# Reviewing a minibinder against a Brevundimonas DUF6950 protein

The target, a DUF6950 domain-containing protein from Brevundimonas, or possibly one domain of it: MARETIRREAAVRACMARFNGKELRYGVADCVRLVGHSMHKLGVGAPLLKGVRYRSELGAAKALKGLGFADLAEAVDALGFVRIGAAMAWPGDIIAGPSREDGPFRLALSVAHEYGAVRTLAFGPTPDGRVICGVGKPDLSHPDVIAWRVAHG

The starting 65-residue binder: SKIVDQLSEEDQEFYEDLVEDLSEHSPRGLRMLENQMDAATTPEEGTAVIDHFLDNIFDYEDLDQ

The site was strongly basic. Target R18, F19, R33, G36, H37, H40 and K41 lay in helices, while K22, R25, V28, K50, G51, R53 and R55 lay in loops. The binder faced them with its largely acidic helices 2 and 4.

All structures and binding effects here were computed, and none were measured. Each candidate carried replacements in the binder and was compared with the parent sequence, the best design up to that point.

## D21→Q

Applied to the starting binder, D21→Q was predicted to benefit binding. In helix 2, D21 had formed salt bridges with target R18 and K22. Q21 instead hydrogen-bonded to R18 and lay against target V28, while binder F14 lost its contact with target G27. A longer, neutral amide may have better suited a spot between charged and nonpolar neighbours. This candidate became the parent sequence.

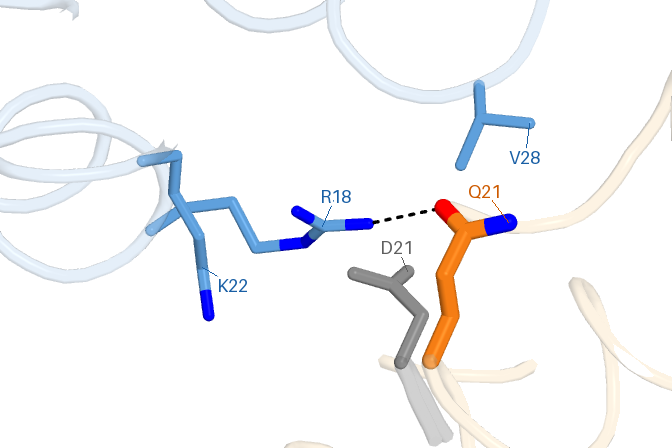
D21→Q with target R18, K22 and V28; close-ups show the old side chain in gray, the new in orange and target residues in blue. These views use one predicted model apiece and draw its polar contacts as dashes; some don't hold up in repeat predictions, and the text doesn't count them.

## E13→Y, L54→Q, D55→Q and D62→L

With E13→Y, L54→Q, D55→Q and D62→L, the candidate was predicted to fall far below the parent sequence, and its placement was uncertain. Binder E13 and D62 had paired with target R55 and K41, L54 had rested against target R53, and D55 had hydrogen-bonded to the target's G51 backbone. Removing three acids facing a basic surface was a plausible cause, though no replacement was isolated.

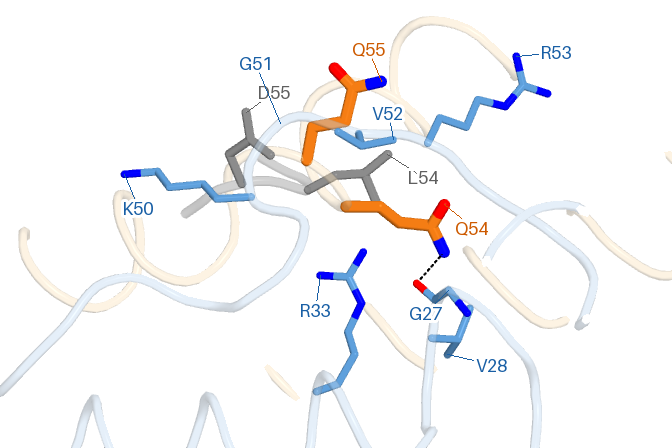
L54→Q and D55→Q with target R33, K50, G51 and R53.

## E10→R, E20→Q, F58→L and E61→K

Given E10→R, E20→Q, F58→L and E61→K, the model expected greatly diminished binding and found no reliable arrangement. Binder E10, E20 and E61 had met target R55, R25 and R18, respectively, so the two charge reversals risked repulsion. Leucine also offered less surface than F58, the helix 4 ring that had covered target F19, G36, H37 and H40.

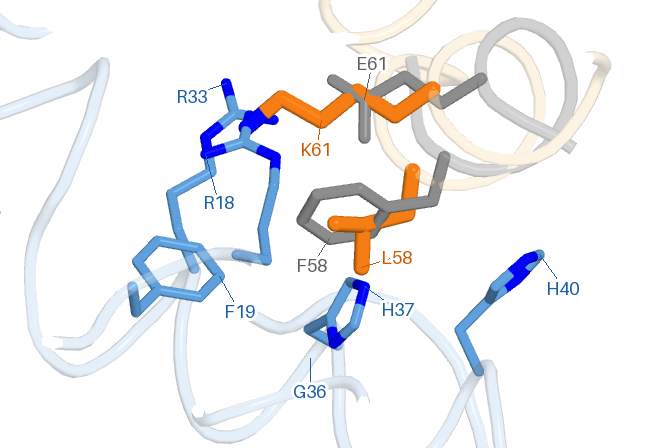
F58→L and E61→K, laid onto the earlier design's pose, with target R18, F19, H37 and H40.

## H52→M and F58→S

Together, H52→M and F58→S were predicted to be very detrimental, leaving the binding geometry unresolved. Binder H52, in helix 4, had no stable target contact. Suspicion therefore fell on position 58, where a small serine could hardly replace the ring, although an indirect effect of M52 remained possible.

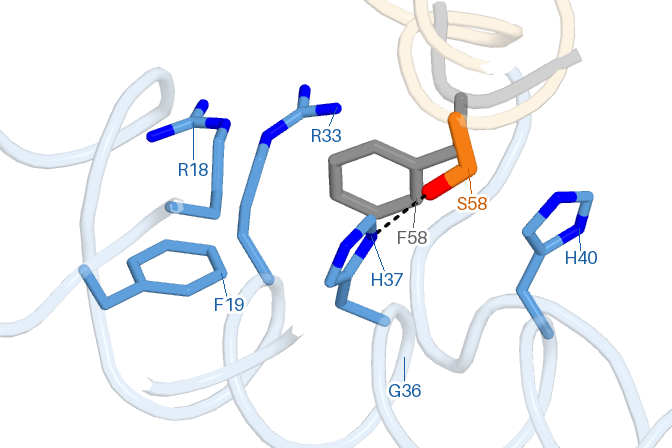
F58→S with target F19, G36, H37 and H40.

## F14→M, E20→Q, F58→Y and D62→E

The candidate carrying F14→M, E20→Q, F58→Y and D62→E greatly underperformed the parent sequence in prediction, without a dependable pose. It gave up the helix 2 ring lying against target R53 and R55, and the acid paired with target R25. Y58 and E62 kept similar chemistry near target H40 but added bulk. Their individual effects could not be separated.

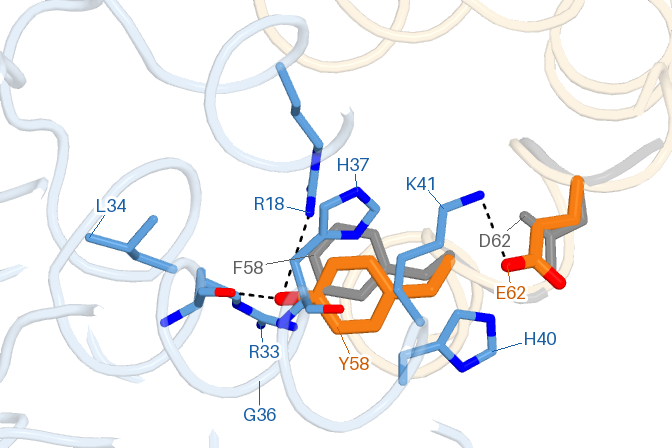
F58→Y and D62→E with target G36, H37, H40 and K41.

## L33→F and T47→S

Given L33→F and T47→S, the model expected improved binding. Binder position 33, in helix 3, made no lasting target contact with either side chain. In helix 4, T47 had made none, but S47 hydrogen-bonded to target R53, including through backbone. Binder F58 also gained contact with target R33. The new bonds or altered packing within the binder could have helped, and both replacements were carried forward.

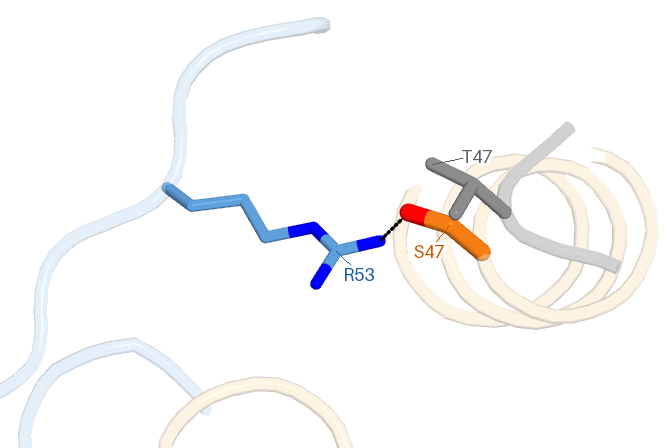
T47→S with target R53.

## F14→E and E61→Q

Applied together, F14→E and E61→Q were predicted to harm binding severely, and the complex could not be modelled with confidence. Binder F14 had lain against target V28, R53 and R55, while E61 had formed a salt bridge with target R18. Arginines offer flat surfaces as well as charge, so an acid may have been a poor substitute for the ring, but the neutralized E61 could also have contributed.

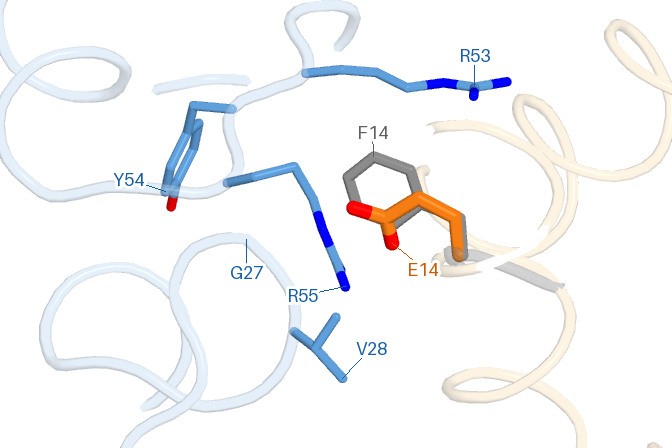
F14→E, laid onto the earlier design's pose, with target V28, R53 and R55.

## E13→D and L54→A

With E13→D and L54→A, predicted binding fell far short of the parent sequence. Binder D13 only grazed target R55, losing the salt bridge. A54 kept the backbone hydrogen bond to target R33 but no longer rested against R53. Binder E10, F14 and H25 also lost contacts. Both replacements shortened a side chain while preserving its character, suggesting that reach mattered.

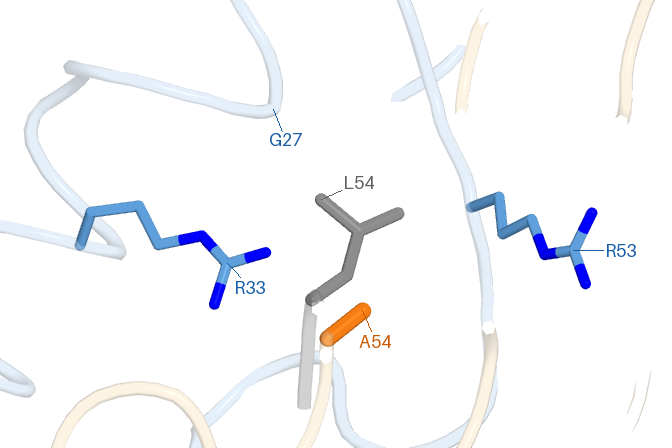
L54→A with target G27, R33 and R53.

## L18→A

Given L18→A alone, the model expected much weaker binding. Neither side chain at this helix 2 position steadily contacted the target. Yet binder E10 lost target R55, F14 lost V28, and H25 switched its hydrogen bond from target K22 to R18. The leucine probably supported the binder's fold and so positioned helix 2.

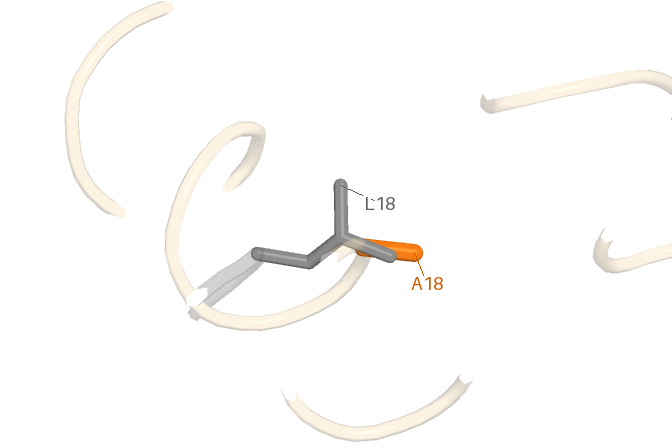
L18→A, with no target residue close enough to be drawn.

## E13→K, H25→R, D51→E and F58→E

In combination, E13→K, H25→R, D51→E and F58→E were predicted to be highly detrimental. Binder K13 lost the salt bridge to target R55, the arginine replacing H25 lost target K22, and E51 kept its pairing with target R53. E58 gained a salt bridge to target R18 and a hydrogen bond to H37 but left F19, R33 and G36. The new polar contacts apparently did not offset the combined losses.

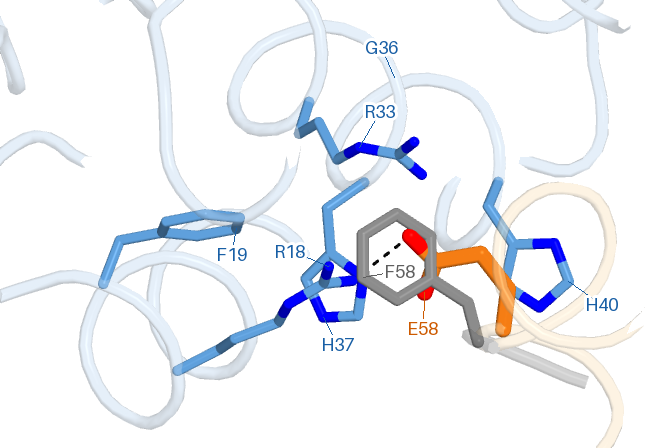
F58→E with target R18, F19, R33, G36, H37 and H40.

## E10→T

The E10→T candidate was predicted to perform about like the parent sequence. Both side chains rested against target R55 without a salt bridge, suggesting that this helix 2 position did not need a negative charge. E10 was retained.

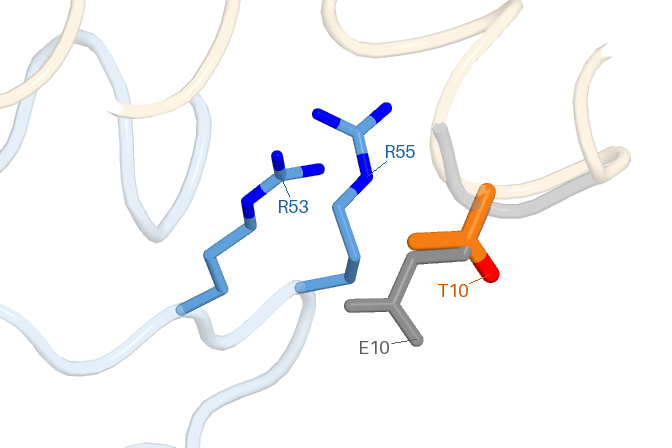
E10→T with target R53 and R55.

## D17→W and F58→N

Given D17→W and F58→N, the model expected sharply diminished binding and could not place the binder reliably. Binder D17, in helix 2, had bridged target R25 and R55 while touching V28. Tryptophan removed that charge and added bulk, and asparagine removed the ring beside target H37 and H40. Either could have been costly.

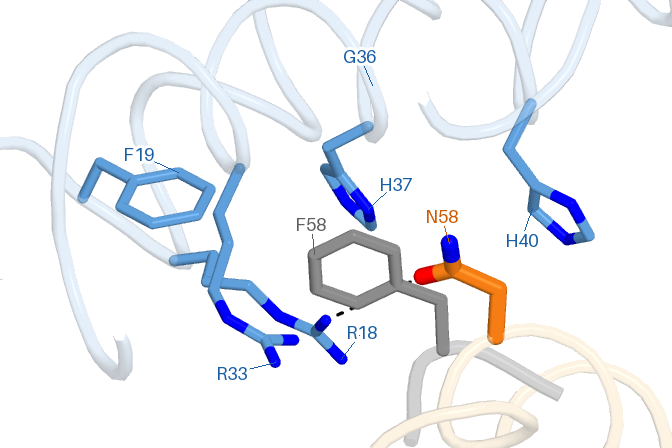
F58→N with target F19, G36, H37 and H40.

## Q21→H and E24→D

The pair Q21→H and E24→D was predicted to hurt binding greatly, with an uncertain pose. Binder Q21 had contacted target R18 and V28, and E24 had paired with target K22. A stiffer ring and a shorter acid may have missed those partners, though neither was tested alone.

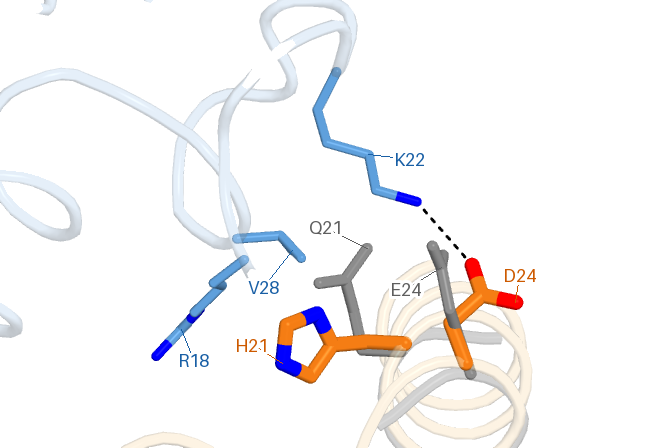
Q21→H and E24→D with target R18, K22 and V28.

## E13→K, E20→K, S47→I and F58→D

Carrying E13→K, E20→K, S47→I and F58→D, the candidate lagged far behind the parent sequence in prediction. Both lysines gave up salt bridges, and binder K13 sat near the like charge of target R25. I47 lost the hydrogen bonds to target R53. D58 paired with target R18 and hydrogen-bonded to H37 but abandoned F19, R33 and G36. Contacts elsewhere were both gained and lost. Charge mismatch and the missing ring were plausible causes.

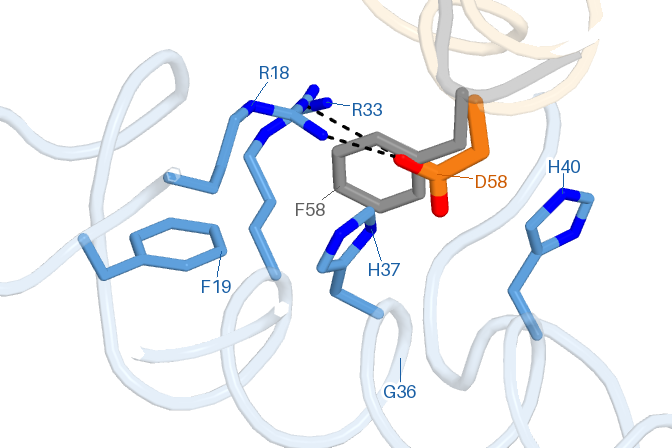
F58→D with target R18, F19, H37 and H40.

## D55→E and F58→E

Given D55→E and F58→E, the model expected far poorer binding, with no trustworthy placement. Binder D55 had touched target K50 and hydrogen-bonded to the G51 backbone, a geometry that a longer acid might disturb. The simultaneous loss of the F58 ring obscured any such effect.

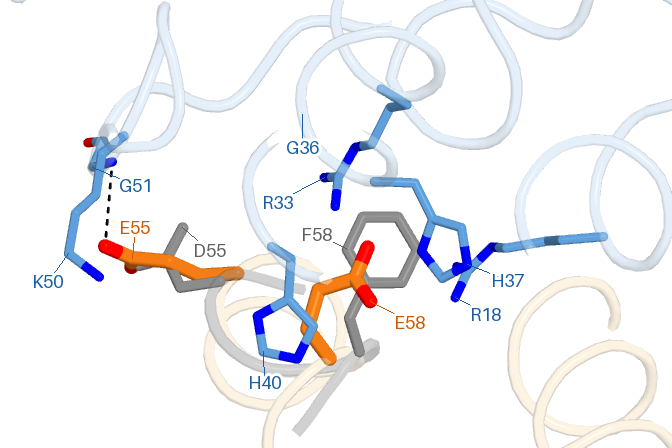
D55→E and F58→E with target H37, H40, K50 and G51.

## F14→R and D55→E

Applied to this binder, F14→R and D55→E were predicted to be strongly detrimental, and the pose was again doubtful. Arginine put a positive charge where the ring had met target R53 and R55, inviting repulsion. Because the acid beside target G51 also lengthened, the cause stayed ambiguous.

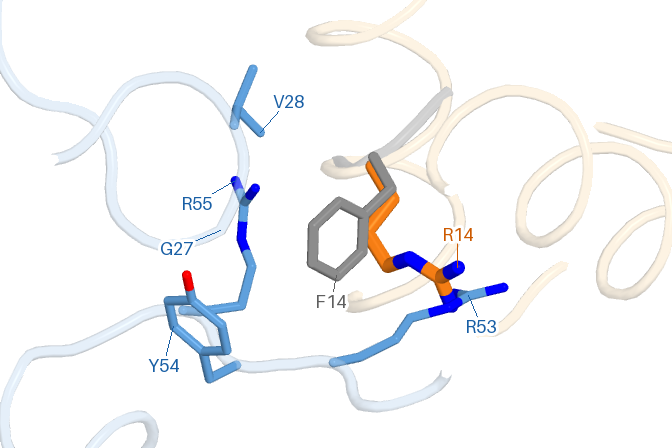
F14→R, laid onto the earlier design's pose, with target V28, R53 and R55.

## K2→E, D5→S, E9→K and S47→K

With K2→E, D5→S, E9→K and S47→K, the candidate was predicted to outperform the parent sequence. Binder positions 2 and 5, in helix 1, and 9, in helix 2, had no persistent target contacts before or after. K47 lost the hydrogen bonds to target R53, so those were evidently dispensable, while binder E13 gained packing against target R55. The contacts did not clearly explain the improvement. All four replacements were carried forward.

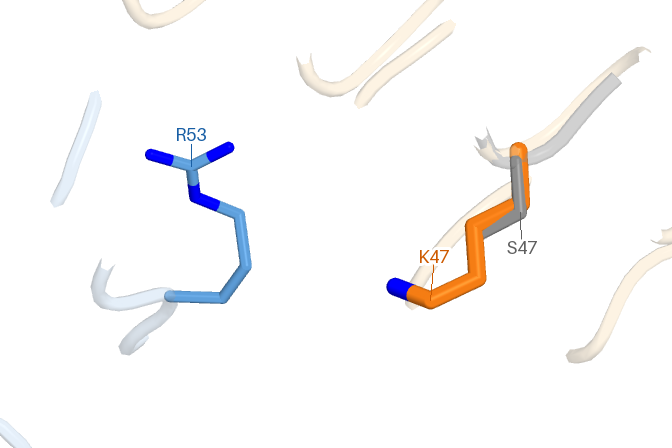
S47→K with target R53.

## F58→E

Given F58→E alone, the model expected greatly reduced binding. Binder E58 hydrogen-bonded to target H37 and still touched H40, but lost F19, R33, G36 and the backbone hydrogen bond to H40. Binder H25 also let go of target K22. This isolated replacement suggested that the patch favored broad ring packing over added negative charge.

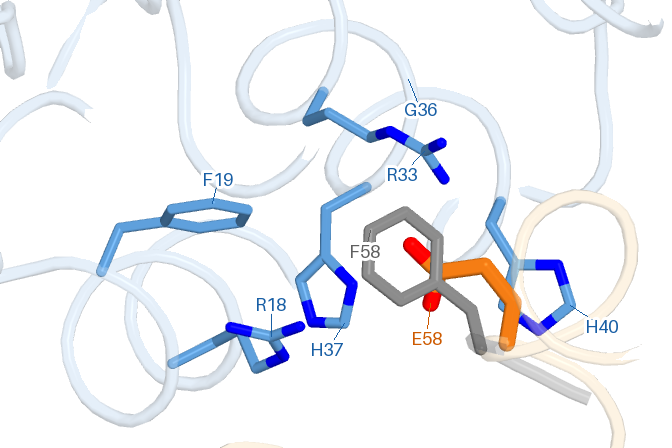
F58→E with target F19, R33, G36, H37 and H40.

## E10→K and D59→P

Together, E10→K and D59→P were predicted to damage binding severely, leaving the binder's position unclear. Binder E10 had rested against target R55, which lysine might repel. D59 had only brushed target H40, but proline could have distorted helix 4 right beside F58.

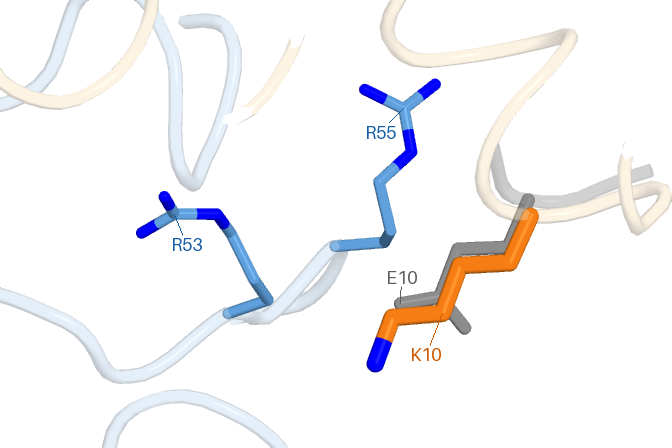
E10→K with target R53 and R55.

## The resulting design and the target's preferences

The best design carried K2→E, D5→S, E9→K, D21→Q, L33→F and T47→K. It was predicted to bind far better than the start, with a confidently modelled interface.

Its sequence: SEIVSQLSKEDQEFYEDLVEQLSEHSPRGLRMFENQMDAATTPEEGKAVIDHFLDNIFDYEDLDQ

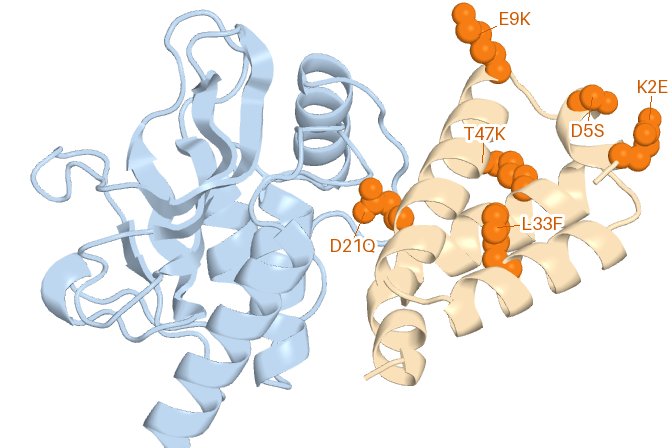
The final complex, with the target in pale blue, the binder in pale orange and side chains that differ from the start as orange spheres.

The predictions favored phenylalanine at binder position 58, against target F19, R33, G36, H37 and H40. Every candidate replacing it fared much worse, though only glutamate was tested alone. They also favored keeping F14 and L54 against the target's R53 region, on evidence from combined replacements, and L18 as probable internal support.

Around these hydrophobic residues, the favored design matched acids to target bases: binder E13 and D17 to R55, D17 and E20 to R25, E24 to K22, D51 and D55 to R53, E61 to R18, and D62 to K41. Binder position 21 preferred neutral glutamine to aspartate, position 10 tolerated threonine, and position 47 needed no target contact. The predictions argued against losing either ring at 14 or 58 and against shrinking L18. More tentatively, they disfavored shortening E13, E24 or L54, placing positive charges opposite the target's arginines, and putting proline beside F58.